Tuning a nanobody against cytochrome C

The target is cytochrome C from Methylococcaceae: MFKKILLAGFFFALAGTVTPSHAEVDEDFMQTVEDTHKSLASNLATQTTENAVTDAKLLEGYFAEIEAFFVKKPDAQDGVDWSKKSRELVSQIITTLAANDFEGAQKAHAELGRTCKDCHRKYNDD

The starting binder is a nanobody: QVQLQESGGGVVGPGGSLRLACAFSGRPSDYKLVAWFRQTPGEERDFVAAIDGPRDITSYGDFVEGRFTITRDNAKNTVNLQMNFLKPEDTADYYCAARPSAFSSGNLFYWGQGTQVTVSS

A model of the two together, with the target as the first chain:
Amino acid sequence: MFKKILLAGFFFALAGTVTPSHAEVDEDFMQTVEDTHKSLASNLATQTTENAVTDAKLLEGYFAEIEAFFVKKPDAQDGVDWSKKSRELVSQIITTLAANDFEGAQKAHAELGRTCKDCHRKYNDD
Amino acid sequence: QVQLQESGGGVVGPGGSLRLACAFSGRPSDYKLVAWFRQTPGEERDFVAAIDGPRDITSYGDFVEGRFTITRDNAKNTVNLQMNFLKPEDTADYYCAARPSAFSSGNLFYWGQGTQVTVSS
């Protein structure tokens, strides 16, 4: 009686190029997000474009991680929706920066802060 | 004061690969945020990739399209950019830059001198 699968494959030595991602959304991660959001505010105000683009690109990655966290969390659709709105606002910040529209970027940045505040009001102490 | 040294540039054919390295000297806190930029003559610097310090969160410019990977090697004090499936449009001077704090507007990037990447037919 045959009890096991004979593997004809030869790729078991594949460790894969795992993207190092801190999928954990904890206090230290959220502090990093908040600090980057504050850094972006300063770089938009002083129009230091390379720093602002870097901050916005970091936020893009951070909110992708936050969305992935809420997608896995039971009964957290509002967290998913807030995370998606945050990603849209970051995309808007990036687009307005590419157009040298710092005022538009600052408006989207401010709305992102309000979105973060709304989400924290529900999930900050959980 | 942090000092940056790029290496790994060169000439490759389309579809080829190169691995750039950015070596640091100085305190670890001086390179929490490391980024790669590229520049062609007469153009502004384009964002290529960034890696954010202790959490190694990465970000890429849209043109990268999954072809490049930024990694940190804390044992060697380097940040590396693996560049695959290179196109003629990737021909540029590549600069690494470090910002001592990702969260302070007063921190300017410390820039390396650059390494040339040429993708020729």

The site is largely helical. The binder's CDR2 loop meets target F29 and Y62, CDR1 covers target T54 and L58, and CDR3 reaches target N51 and D55, while the framework forms salt bridges with target E50 and K57. Numbering runs sequentially along each chain, without an antibody scheme. All structures and binding outcomes here are computed, not measured.

1. The variant with L to T at position 33 and D to K at position 52 is predicted to engage the target far less strongly than the starting design. L33 in CDR1 rests on target T54 and L58, and D52 in CDR2 hydrogen-bonds to target Y62. The variant has no reliable pose, but lost hydrophobic surface or the reversed charge could be responsible.

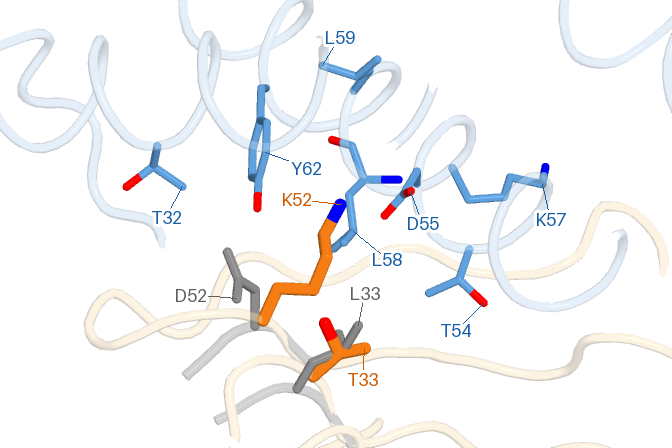
Substitutions at 33 and 52, overlaid on the earlier pose near target L58 and Y62, with old side chains gray, new ones orange and target residues blue. Dashes in these pictures mark polar contacts in a single prediction; a bond that most other predictions lack is treated as absent in the text.

2. P to S at position 54 and R to V at position 55, versus the starting design: predicted binding is far tighter. In CDR2, V55 gives up arginine's salt bridge to target D26, keeps target F29 and adds target T32, which S54 also grazes. Binder N107 gains a hydrogen bond to target S39. Removing proline may let the loop settle, though neither substitution is tested alone. This becomes the running best.

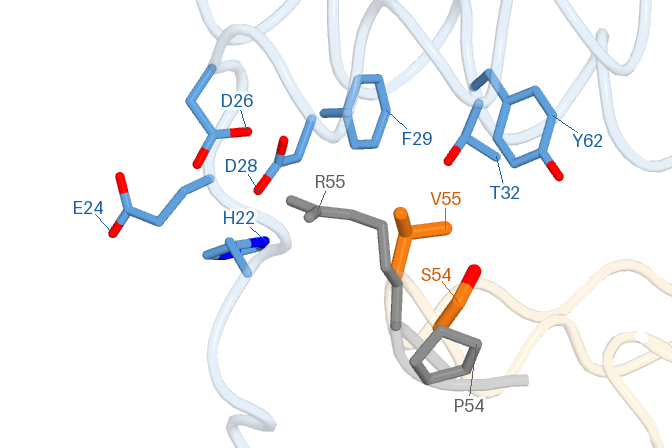
Substitutions at 54 and 55 beside target D26, F29 and T32.

3. The variant with L to V at position 33 and V to R at position 55 shows roughly unchanged predicted binding, and the running best stays. V33 keeps target L58 but loses T54, while R55 recovers its salt bridge to target D26. Since arginine returns at little apparent cost, S54 may account for much of the previous gain.

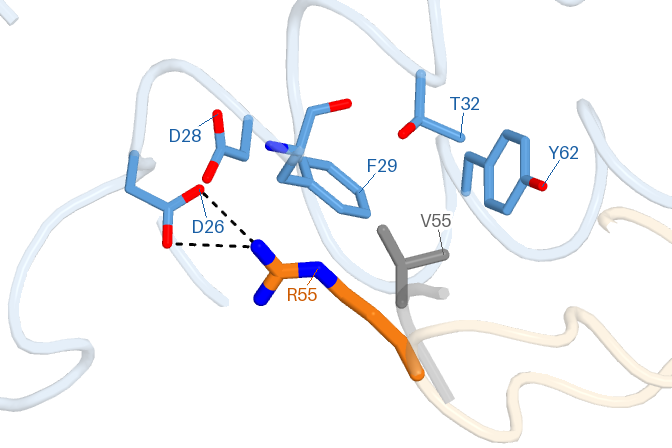
V to R at position 55 beside target D26 and F29.

4. With V to G at position 55 and S to G at position 101, predicted binding strength shrinks sharply, and no dependable pose emerges. Glycine removes the side chain lying against target F29 and T32, whereas S101 in CDR3 has no lasting contact to lose. Both glycines may also loosen their loops.

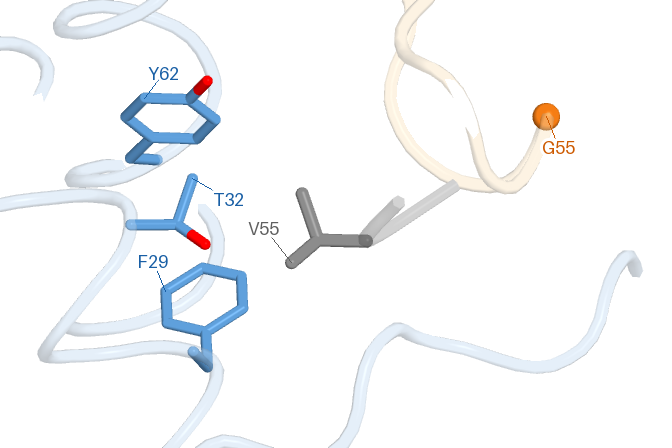
V to G at position 55, overlaid on the earlier pose near target F29 and T32.

5. Upon changing S to P at position 54 and F to W at position 109, the complex is expected to form far less readily. P54 loses serine's light touch on target T32. In CDR3, W109 keeps target N51 and T54, reaches L58 and hydrogen-bonds to target D55, but the binder shifts and its framework contacts rearrange. Local gains may come at the expense of the overall fit.

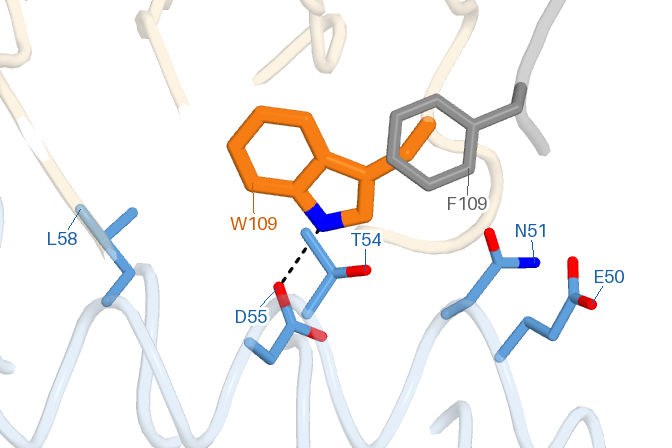
F to W at position 109 beside target N51, T54 and D55.

6. With K to Y at position 32, R to Y at position 99 and L to M at position 108 in place, modelled binding is much worse. K32 and L108 only brush the target, but R99 in CDR3 hydrogen-bonds to target N51 and pairs with target D55. Losing that charge is a plausible cause, though the variant's pose is uncertain.

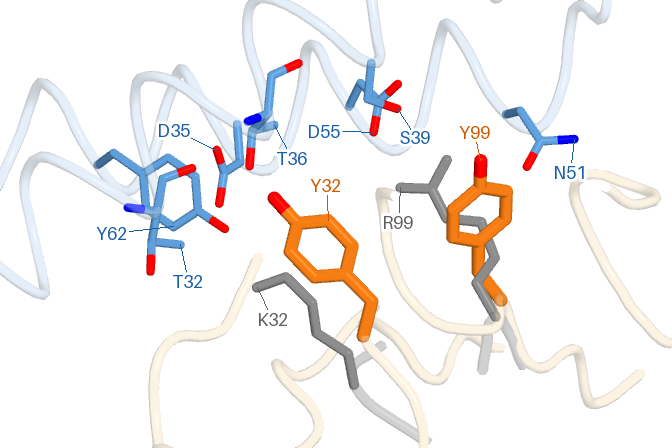
Substitutions at 32 and 99, overlaid on the earlier pose near target T32, N51 and D55.

7. The variant with V to D at position 55, I to N at position 57 and N to H at position 107 is predicted to engage far less strongly than the running best, with no clear placement. Binder V55 and I57 cover the patch around target F29 and Y62, where small polar groups are probably costly to bury. N107's hydrogen bond to target S39 is also at risk.

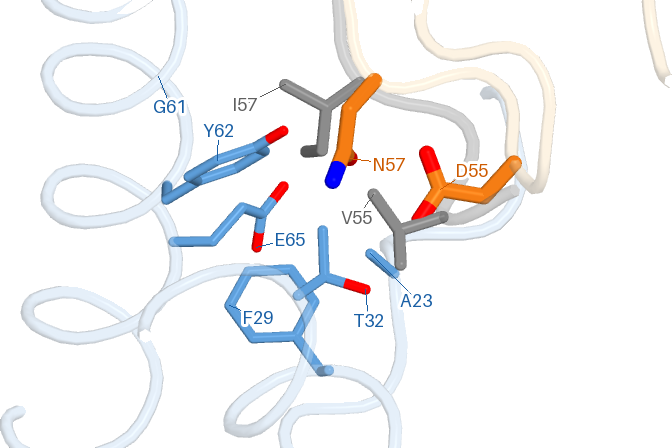
Substitutions at 55 and 57, overlaid on the earlier pose near target F29 and Y62.

8. A to Y at position 50 and S to I at position 59, versus the running best: computed binding is far weaker. In CDR2, A50 sits against target L58, and S59 hydrogen-bonds to the backbone of target K57. No trustworthy pose results, perhaps because larger side chains crowd this close approach.

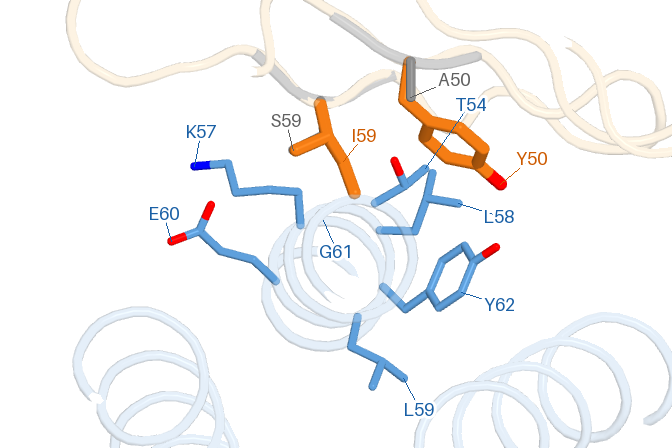
Substitutions at 50 and 59, overlaid on the earlier pose near target K57 and L58.

9. The variant with I to V at position 57 and P to K at position 100 shows improved predicted binding. V57 retains target F29, G61 and Y62 while releasing E65, and binder D52 and V55 now nestle against target Y62. Position 100 makes no stable contact either way, though nearby A102 gains target D35. Either substitution could help its loop settle, and both carry forward.

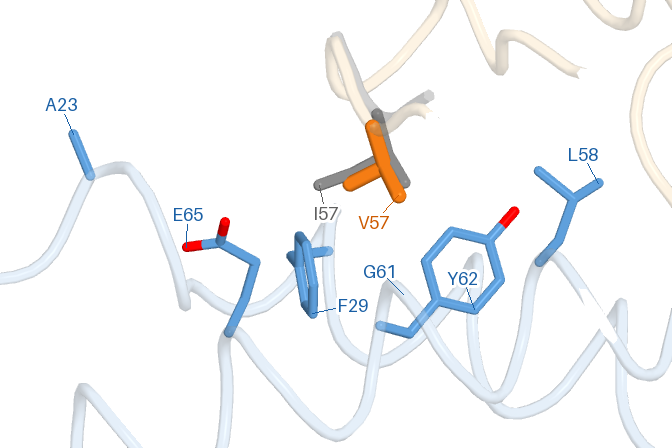
I to V at position 57 beside target F29, G61 and Y62.

10. With L to F at position 33, F to S at position 103 and F to W at position 109, predicted binding strength falls steeply. F33 adds target T32, S103 loses faint contact with target D35 and S39, and W109 leaves target E50. Binder R99 also loses its hydrogen bond to target N51, suggesting that the added bulk disturbs its neighbours.

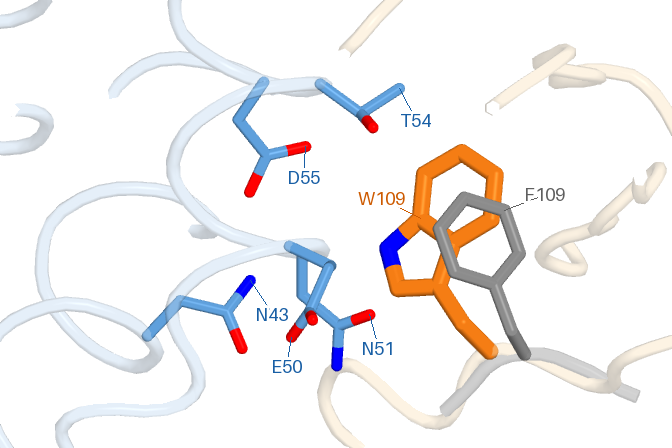
F to W at position 109 beside target E50, N51 and T54.

11. Upon changing S to N at position 54, S to W at position 59 and R to L at position 99, the complex is expected to form much less readily. N54 leaves target T32, and L99 cannot keep arginine's bonds to target N51 and D55. W59 spreads over target L58, G61 and Y62, but in a different pose, perhaps because the old one lacks room.

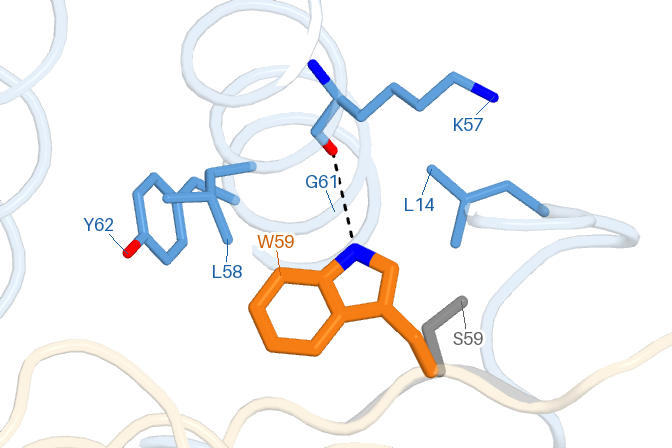
S to W at position 59 near target K57 and Y62, with the old binder overlaid on the new pose.

12. With V to F at position 55, S to L at position 59 and L to M at position 108 in place, modelled binding is far worse. F55 loses target Y62, L59 drops the hydrogen bond to target K57, and M108 remains peripheral. The binder shifts, plausibly from crowding, and framework Y60 also loses its backbone bond to target K57.

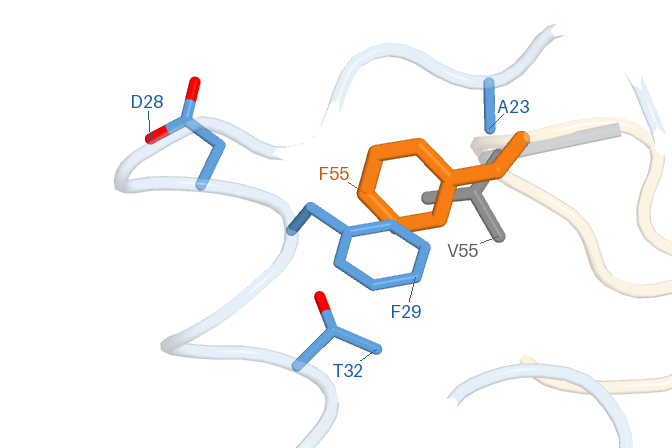
V to F at position 55 near target F29 and T32, with the old binder overlaid on the new pose.

13. The variant with S to T at position 54 and S to H at position 59 is predicted to engage far less strongly than the running best. T54 still grazes target T32, and H59 preserves the bond to target K57's backbone. Yet the pose moves and binder V57 leaves target G61 and Y62, so size at 59 may matter alongside hydrogen bonding.

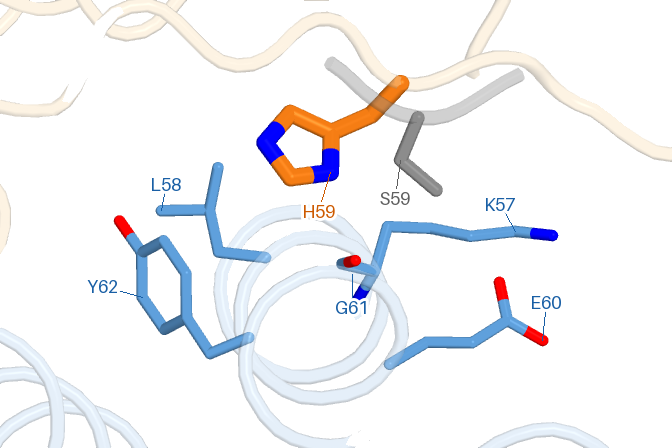
S to H at position 59 beside target K57 and L58.

14. V to N at position 57 and R to K at position 99, versus the running best: computed binding is far weaker, and the pose is unresolved. Asparagine probably suits target F29 and Y62 less well than valine. Lysine keeps the charge but may not bridge target N51 and D55 as arginine's broad tip does.

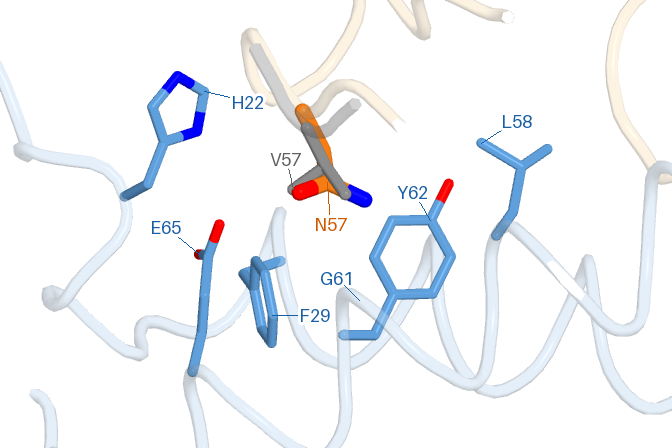
V to N at position 57 beside target F29 and Y62.

15. The variant with S to Y at position 59 and F to Y at position 103 shows greatly reduced predicted binding. F103 only skims target D35 and S39, whereas S59 lies close against target K57. Crowding at 59 seems the likelier cause, though there is no reliable structure to confirm it.

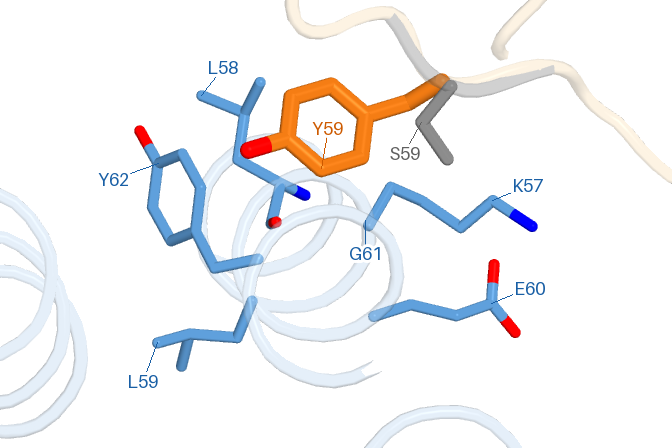
S to Y at position 59, overlaid on the earlier pose near target K57 and E60.

16. With A to M at position 50 and V to A at position 57, predicted binding strength drops sharply. M50 extends beyond target L58 to T54 and K57, while A57 loses valine's hold on target F29, G61 and Y62. The binder shifts, possibly from too much bulk at one position and too little at the other.

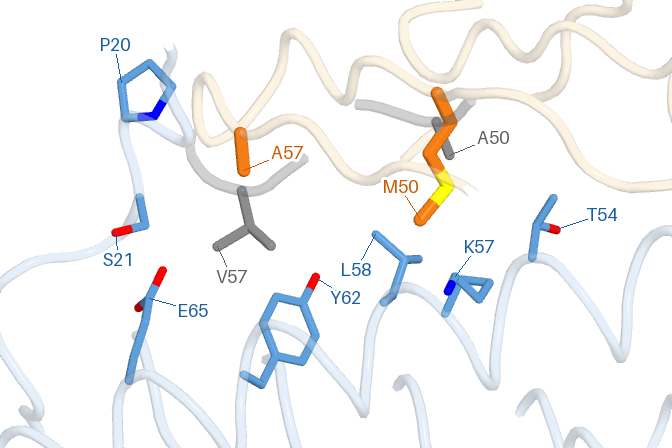
Substitutions at 50 and 57 beside target T54, L58 and Y62.

17. Upon changing L to V at position 33, A to G at position 102 and F to L at position 109, the complex is expected to form more readily. V33 keeps target L58, G102 eases off target D35 and T36, and L109 holds target E50 and N51 but releases T54. Binder F103 now leans on target K38 and S39, although binder D62 loses its salt bridge. Smaller side chains may let CDR3 seat better, and all three join the running best.

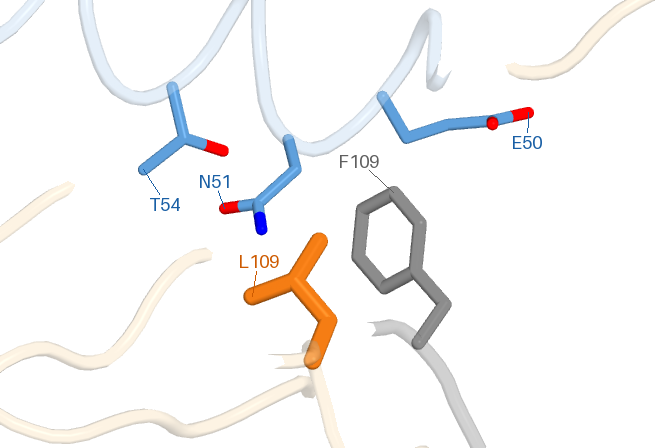
F to L at position 109 beside target E50, N51 and T54.

18. With S to P at position 59, F to V at position 103 and N to M at position 107 in place, modelled binding is worse. P59 lacks serine's hydrogen bonds to target K57 and E60, V103 no longer reaches target D35, K38 and S39, and M107 loses a backbone bond to target N51. Any of these losses could contribute.

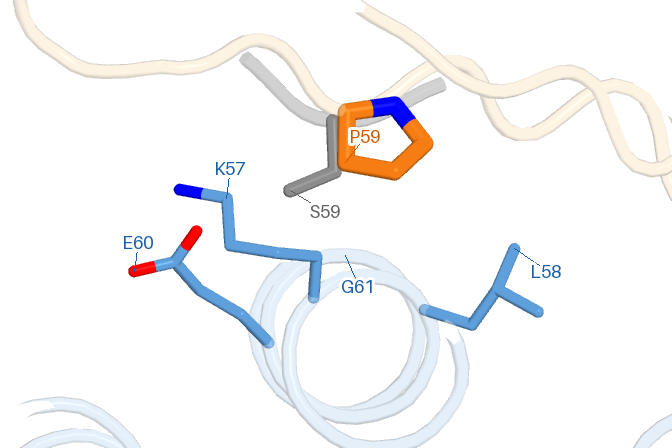
S to P at position 59 beside target K57 and E60.

The best design is variant 17, predicted to bind far better than the start. It carries V33, S54, V55, V57, K100, G102 and L109: QVQLQESGGGVVGPGGSLRLACAFSGRPSDYKVVAWFRQTPGEERDFVAAIDGSVDVTSYGDFVEGRFTITRDNAKNTVNLQMNFLKPEDTADYYCAARKSGFSSGNLLYWGQGTQVTVSS

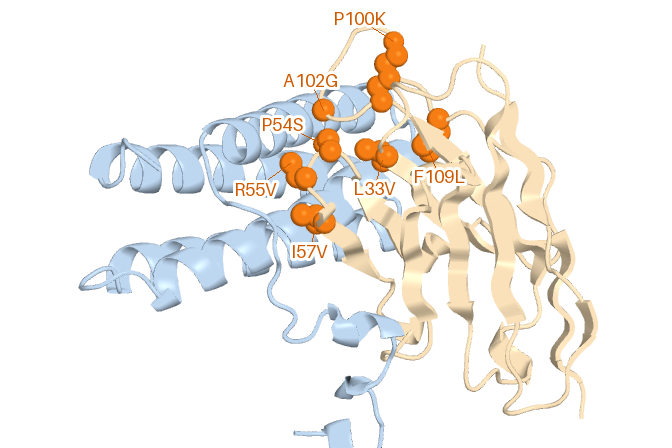
The final complex, with the target pale blue, the binder pale orange and side chains that differ from the start as orange spheres.

What does this target want? Substitutions always come in groups here, so preferences at single positions are inferences. The predictions favor a medium-sized hydrophobic side chain at binder position 57 against target F29 and Y62, supported by D52 and by valine or arginine at 55, with serine at 54. They favor small residues facing target K57 and L58: alanine at 50 and a hydrogen-bonding serine at 59, with valine or leucine at 33.

In CDR3, they favor R99 for target N51 and D55, F103 for the surface around target K38, and leucine or phenylalanine at 109. Framework F37, F47, Y60 and W111 complete the interface around target E50, V53 and K57.

The predictions argue against extra bulk at 33, 50, 59 or 109, asparagine or alanine at 57, glycine, aspartate or phenylalanine at 55, and replacing R99. A larger side chain can touch more of this target while the binder as a whole fits less well.